Biochemist: The target is OMP200 from Helicobacter, and the site is a mostly helical surface with many acidic side chains and a tryptophan.

The target sequence is: MQEFNLEDLRTRALSLLLNPELISDSMLSWAYTESLEFCAGRKAPIYALYDFALMRLKRLLKMPFSDEDALIYENARKAIERAPLIEAPAQRFVRTRDFGL

The starting 79-residue minibinder is: SLLRELKRLERRAPEKYKKDYAFLYELIRDALEESEESPRETVRRILRKLRLFRELLRNSGDNISVAEDAMRAMERFLS

The two are predicted to dock like this:
């Protein structure tokens, strides 16, 4: 099973963005964090987590945001928001809205 | 102010970390300028994200000072 991870996000970002020297480790880590926070413990489709993070990264880099980028971002948001919660074995419910989304 | 303190942190940071401090300064400045929430609500929201960000850096073995310094400044703003 493929999982959402920072190293793969870095690889995708470096292959998709024109100026990889502009991407700091902190930027990548922040974009990754935004996807983790947005999914809030849901079992979201992996492609949507990457798409969301990459679009956040484009915004952090102040890159132009095309109509196609907006569509990718919106579809990723919808896919994550519709994802079921990850069932926690024998633990208390973890329900939080602290992410401000 | 908060932004003035964050800029001071950037100026004092070791050269190899200045880009990371500059990133957080710009991130927080942009959030305060773009948000329709109050400044305090914006800071609370960013603080929650910073806590996750710090743990990511810690688990990667990376320098966490940039996150902790920013969090401390923001917590002081809220106090």
């Amino acid at each position: 099973m493929q999982e959402f991870n920072l190293e793969d996000l870095r690889t995708r970002a470096l292959s998709l963005l024109l100026n990889p020297e502009l991407i700091s480790d902190s930027m990548l880590s922040w974009a990754y964090t935004e996807s983790l926070e947005f999914c809030a413990g849901r079992k979201a489709p992996i492609y949507a987590l990457y798409d969301f993070a990459l679009m956040r990264l484009k915004r952090l880099l102040k890159m132009p945001f095309s109509d196609e980028d907006a569509l990718i971002y919106e579809n990723a948001r919808k896919a994550i928001e519709r994802a079921p919660l990850i069932e926690a074995p024998a633990q208390r419910f973890v329900r939080t809205r602290d992410f401000g989304l | 102010s908060l932004l003035r303190e964050l800029k001071r942190l950037e100026r004092r940071a070791p050269e190899k970390y200045k880009k990371d401090y500059a990133f957080l300064y710009e991130l927080i400045r942009d959030a305060l300028e773009e948000s329709e929430e109050s400044p305090r609500e914006t800071v609370r929201r960013i603080l929650r994200k910073l806590r996750l960000f710090r743990e990511l850096l810690r688990n990667s073995g990376d320098n966490i000072s940039v996150a902790e310094d920013a969090m401390r400044a923001m917590e002081r703003f809220l106090s």

Structural biologist: Every structure and binding effect here is computed; nothing is measured. The binder's second and third helices lie against the target around its S26, S29 and W30. Each trial makes substitutions in the incumbent, the best binder so far.

Biochemist: Binder F53 rests on target S26, S29 and W30. Would F53A be worth keeping?

Structural biologist: No, predicted binding declines sharply, and no reliable pose emerges. Losing the ring may leave a gap that this version of the binder cannot close.

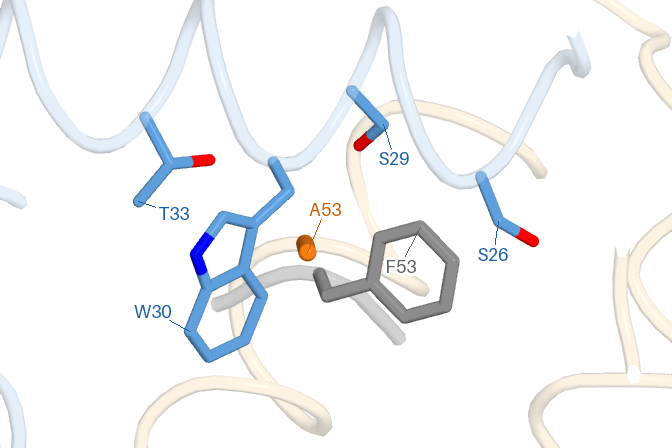
F53A is shown with target S26, S29, W30 and T33, the old side chain gray, the new orange and target residues blue. In every panel, a dashed line is a polar contact in that particular model; only those that persist from model to model count as bonds in the text.

Biochemist: Binder L50 touches target W30, and binder L52 meets target T33 and E37. Does L50Y with L52F gain or lose affinity?

Structural biologist: It loses much of its predicted affinity and cannot be placed confidently. The larger rings may crowd the target helix, though either could be responsible.

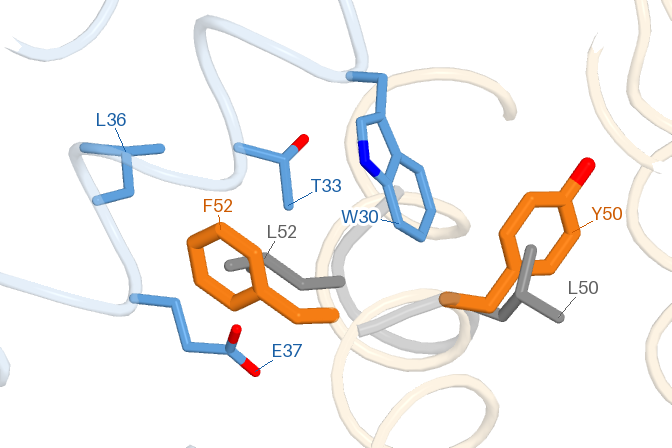
L50Y and L52F are overlaid on the earlier pose beside target W30, T33 and E37.

Biochemist: Back at the ring lying on target S26, S29 and W30, how does F53S compare with the incumbent?

Structural biologist: It is predicted to bind more tightly and becomes the incumbent. The serine hydrogen-bonds to target S29 through both side chain and backbone. Binder D20 gains contacts with target S24 and D25, and binder L57 with target D25, while binder L56 leaves target S29. The new hydrogen bonds may compensate for the missing ring.

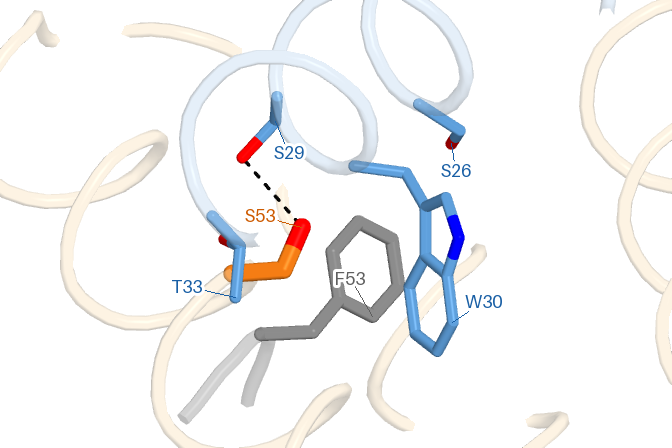
F53S is shown with target S26, S29, W30 and T33.

Biochemist: Binder S53 now bonds to target S29, and binder L56 touches target Y32. True or false: S53A with L56V would outperform the incumbent.

Structural biologist: True, by prediction, and both carry forward. The alanine sits against target S29, and the valine reaches target L6 as well as Y32. Alanine fares badly here alongside binder L56, so the shorter valine perhaps lets the helix settle.

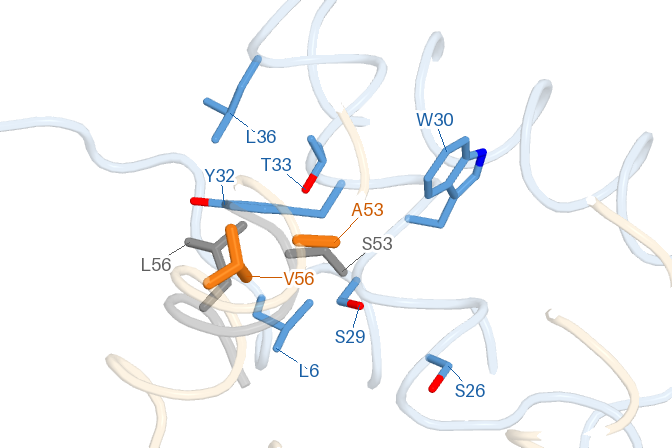
S53A and L56V appear with target L6, S29, W30 and Y32.

Biochemist: Binder L24 only grazes target S26. Does L24H weaken binding?

Structural biologist: Yes, modelled binding is weaker. Histidine grazes the same serine, binder V56 gains contact with target S29, and binder D62 moves away from target E7. These changes don't explain the decline.

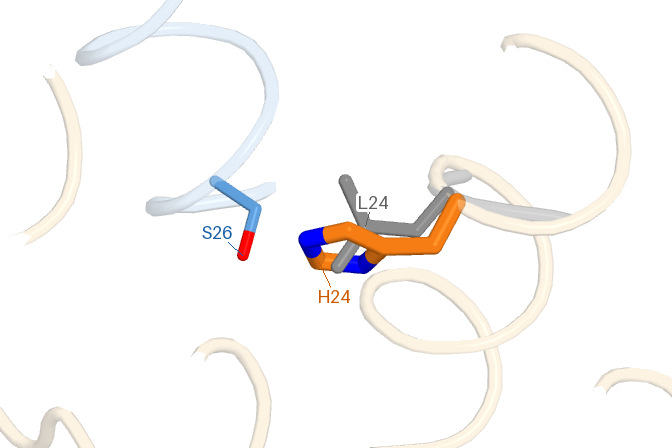
L24H is shown beside target S26.

Biochemist: Binder D30 forms a salt bridge with target K62. What is your verdict on D30I?

Structural biologist: Very unfavourable: predicted binding drops steeply, with no dependable pose. Isoleucine cannot pair with the lysine's charge, which probably matters.

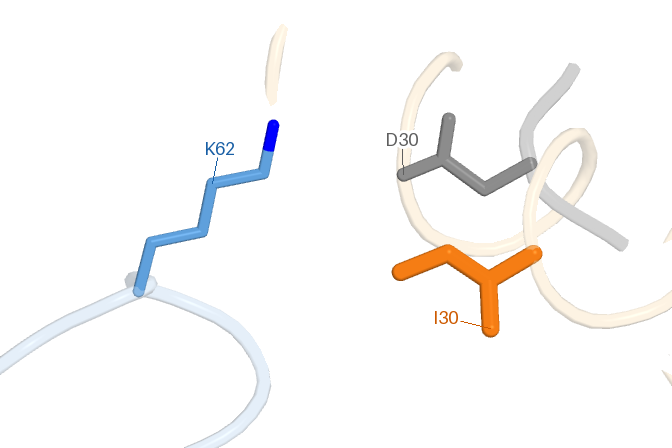
D30I is shown beside target K62.

Biochemist: Binder L27, on the second helix, leans on target W30. Would L27F be worth adopting?

Structural biologist: No, computed binding is far poorer and the placement uncertain. A rigid ring may not fit where leucine meets the tryptophan.

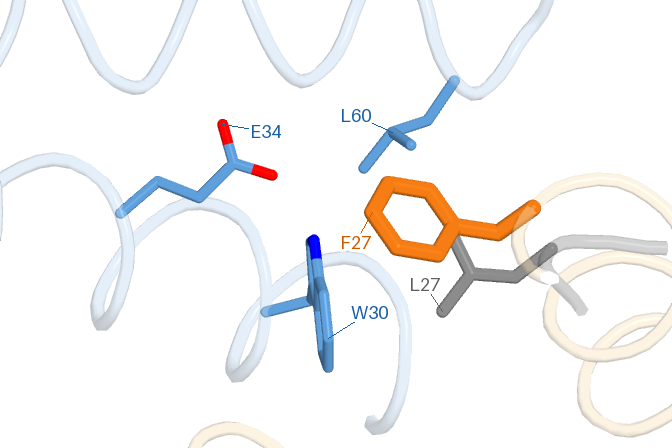
L27F appears with target W30, E34 and L60.

Biochemist: D30W replaces the aspartate paired with target K62. Tell me whether affinity rises or falls.

Structural biologist: Predicted affinity falls a long way. The new tryptophan finds no lasting contact with the target. As with isoleucine, hydrophobic bulk seems a poor exchange for the salt bridge.

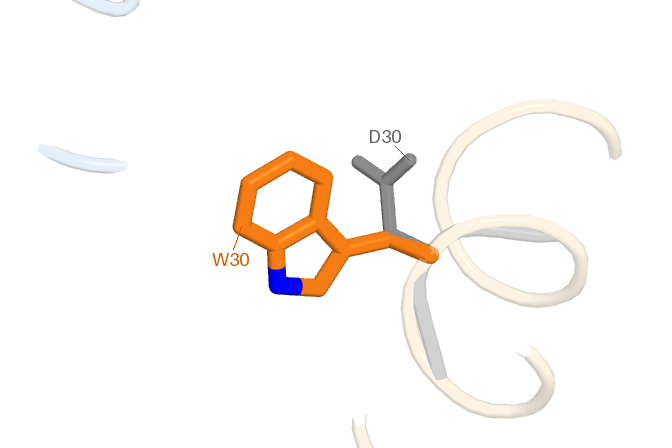
D30W is shown with the old binder overlaid on the new pose and no target residue near enough to draw.

Biochemist: Binder Y17, in the second helix, and N63, in a loop, have no consistent target contacts. Describe how Y17Q with N63Y binds.

Structural biologist: Far more weakly than the incumbent, in the prediction, and without a trustworthy pose. The contacts offer no explanation; an effect on the binder's own fold is possible.

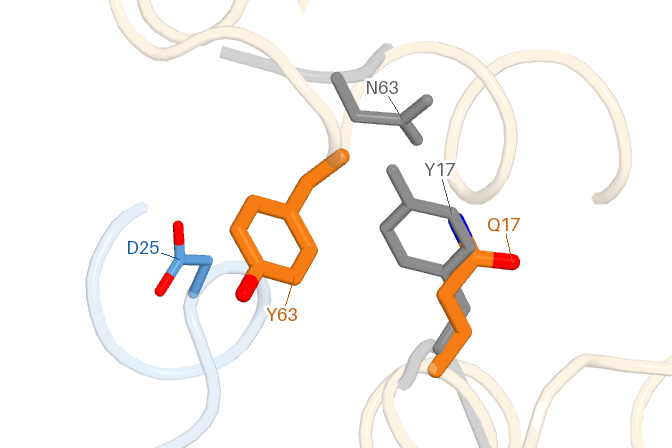
Y17Q and N63Y are shown with target D25.

Biochemist: Binder F23 nestles among target S26, M27, W30 and L60, while binder R48 pairs with target E37. True or false: F23Q with R48V would beat the incumbent.

Structural biologist: False, it is expected to underperform badly, and its pose is unresolved. Putting a polar amide in a largely hydrophobic patch could be costly, as could losing the salt bridge.

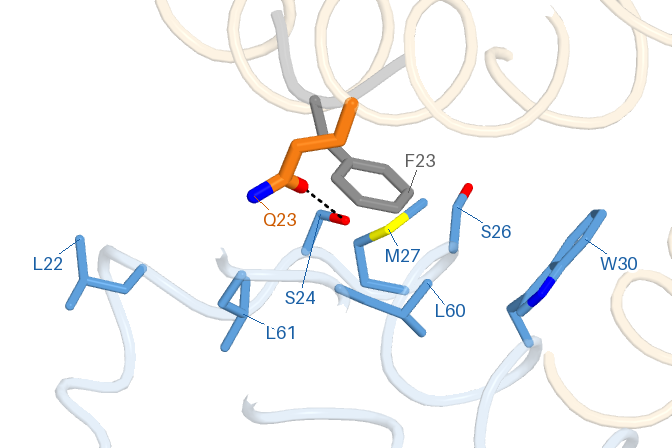
F23Q appears with target S26, M27, W30 and L60.

Biochemist: Binder V56 touches target L6 and Y32, and binder L57 touches target D25 and S29. Does V56L with L57T make a weaker binder?

Structural biologist: Yes, it is predicted to be weaker. The new leucine turns to target T33 and L36, the threonine meets target L6, S29 and Y32, and binder A53 picks up target T33. This suggests the helix shifts into a less suitable position.

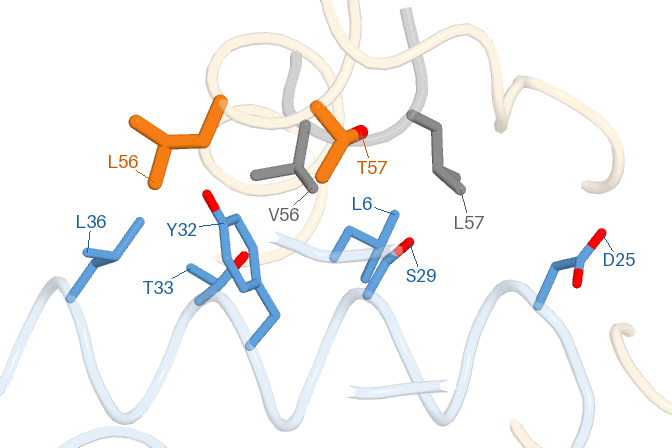
V56L and L57T appear with target L6, S29, Y32, T33 and L36.

Biochemist: Binder F23 fills the patch by target M27 and W30; binder K49 lies on target W30 and pairs with target E37. Your verdict on F23M with K49V?

Structural biologist: Strongly unfavourable for computed binding, with no settled pose. An aromatic ring and a charge pair disappear together, so their costs cannot be separated.

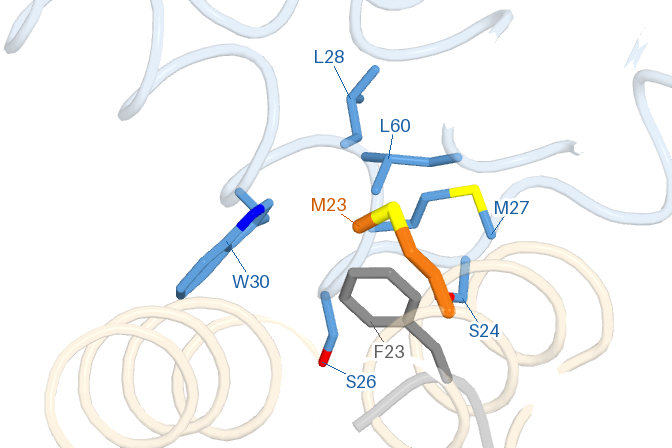
F23M is overlaid on the earlier pose near target S26, M27, W30 and L60.

Biochemist: Binder L27 and K49 both touch target W30, and the lysine bridges to target E37. Would L27F with K49E be worth keeping?

Structural biologist: No, predicted binding declines greatly, leaving the pose in doubt. Glutamate probably repels target E34 and E37, but L27F is already very damaging alone.

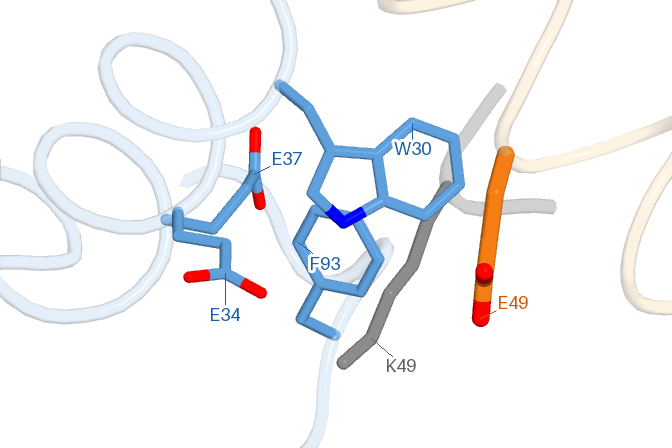
K49E appears with target W30, E34 and E37.

Biochemist: Binder L27 contacts target W30, and binder L57 contacts target D25 and S29. Does L27Y with L57R gain or lose affinity?

Structural biologist: It is predicted to lose heavily, and its contacts cannot be assigned reliably. Tyrosine may crowd the tryptophan, as suspected for phenylalanine, though the arginine could contribute.

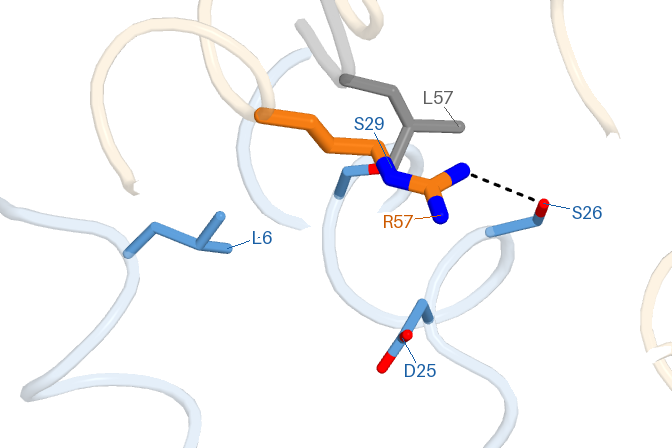
L57R appears with target L6, D25, S26 and S29.

Biochemist: Binder A53 sits against target S29. How does A53V compare with the incumbent?

Structural biologist: Modelled binding is about the same, so alanine stays. Valine adds contacts with target W30 and T33, while binder R48 loses its salt bridge to target E37. The effects may cancel.

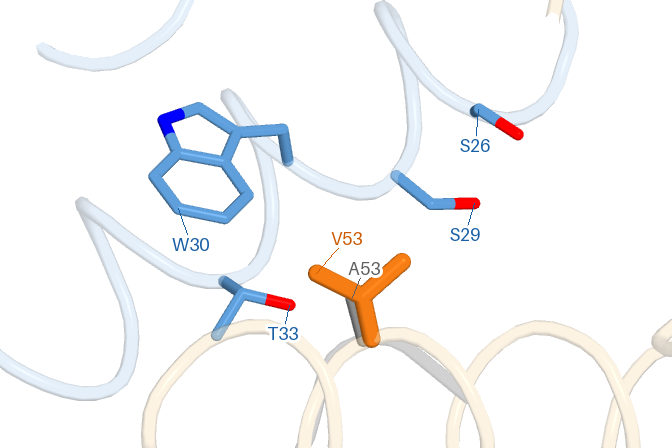
A53V is shown with target S26, S29, W30 and T33.

Biochemist: F23L changes only the ring among target S26, M27, W30 and L60. True or false: it would outperform the incumbent.

Structural biologist: False, it falls far short in the prediction, with no convincing pose. Hydrophobicity alone seems insufficient; this patch probably suits phenylalanine's size and flat face.

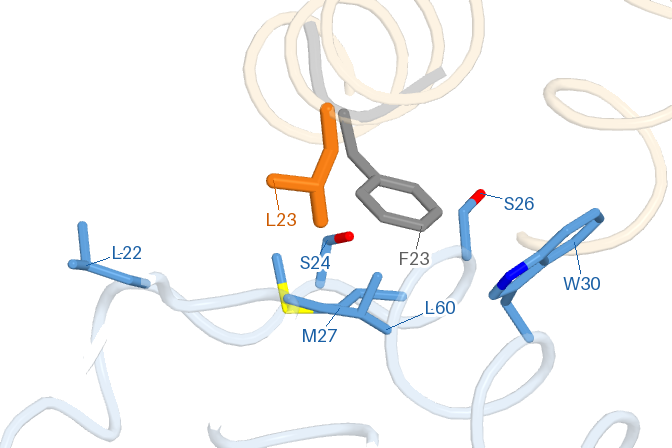
F23L is overlaid on the earlier pose near target S26, M27, W30 and L60.

Biochemist: Binder A31 makes no stable target contact, while binder K49 meets target W30 and E37. Does A31F with K49R weaken binding?

Structural biologist: Yes, predicted binding weakens. Yet the phenylalanine reaches target W30, and the arginine touches target W30 and T33 and pairs with target E34 and E37. Binder R48 loses its bridge to target E37, and binder D62 moves away from target E7. Crowding or the lost bridge may outweigh the gains.

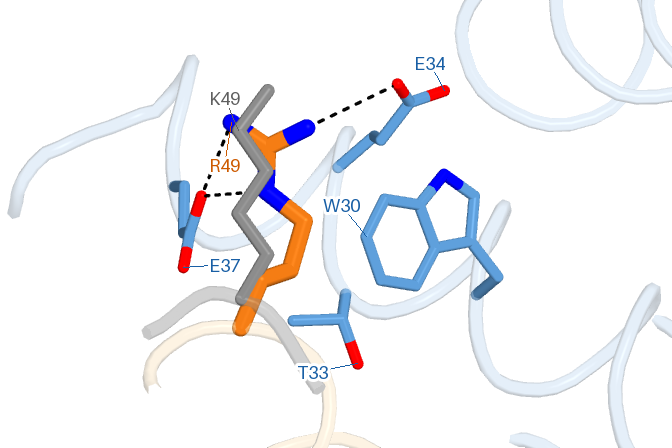
K49R appears with target W30, T33, E34 and E37.

Biochemist: Binder D62, in a loop, pairs with target R10 but lies near the acidic target residues E7 and D25. What verdict would you give D62K?

Structural biologist: Favourable: predicted binding goes up, and this becomes the incumbent. The lysine forms a salt bridge with target E7, although it lies near the positive target R10. Binder A53 gains a backbone hydrogen bond to target S29 and contact with target W30, while binder D20 loses its bond to the backbone of target D25. A positive charge probably suits this mostly acidic neighbourhood better.

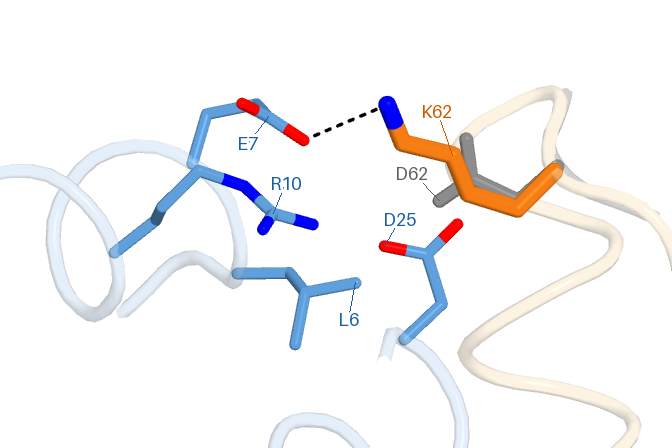
D62K appears with target L6, E7, R10 and D25.

Biochemist: Binder K19 hydrogen-bonds to the backbone of target E21 and touches target S24. Would K19Q be worth adopting?

Structural biologist: Not especially; computed binding barely changes, so lysine stays. Glutamine keeps both contacts and adds packing and a backbone hydrogen bond with target L22. Donating a hydrogen bond may matter more here than charge.

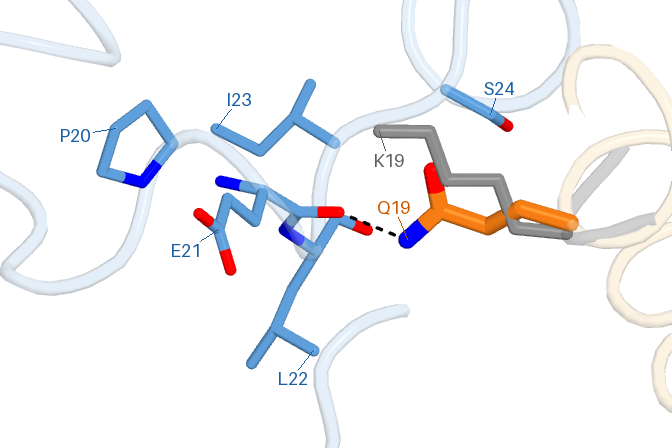
K19Q appears with target E21, L22 and S24.

Biochemist: Which design is best overall?

Structural biologist: The one carrying F53A, L56V and D62K, which has a confidently modelled interface and is predicted to bind far better than the start.

Its sequence is: SLLRELKRLERRAPEKYKKDYAFLYELIRDALEESEESPRETVRRILRKLRLAREVLRNSGKNISVAEDAMRAMERFLS

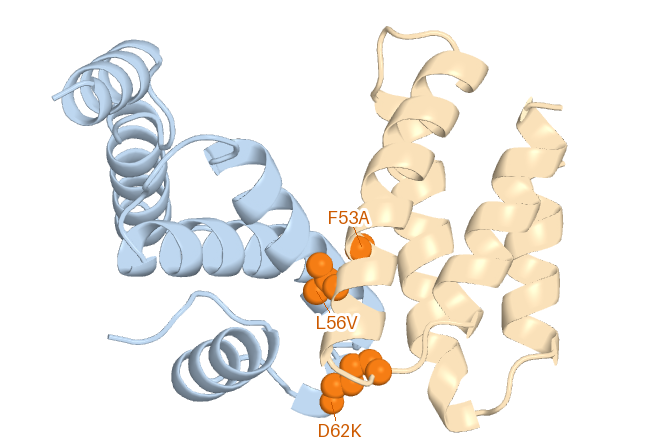
The final complex shows the target in pale blue and the binder in pale orange, with side chains that differ from the start as orange spheres.

Biochemist: So what does this target want from a binder?

Structural biologist: The predictions favour a close hydrophobic fit around target W30, supplied by binder F23, L27, I46 and L50, with phenylalanine preferred at 23 and leucine at 27. Around that core they favour complementary charges: binder D30 facing target K62, binder K49 facing target E34 and E37, and the binder's own K62 facing target E7. Binder position 49 is never changed alone, so its preference is less certain. Binder K19 and D20 add hydrogen bonds, and glutamine serves about equally at 19.

On the binder's third helix, the predictions favour alanine or valine at 53 together with valine at 56 and leucine at 57. They argue against adding aromatic rings around target W30, replacing binder D30 with a hydrophobic residue, or combining binder A53 with leucine at 56.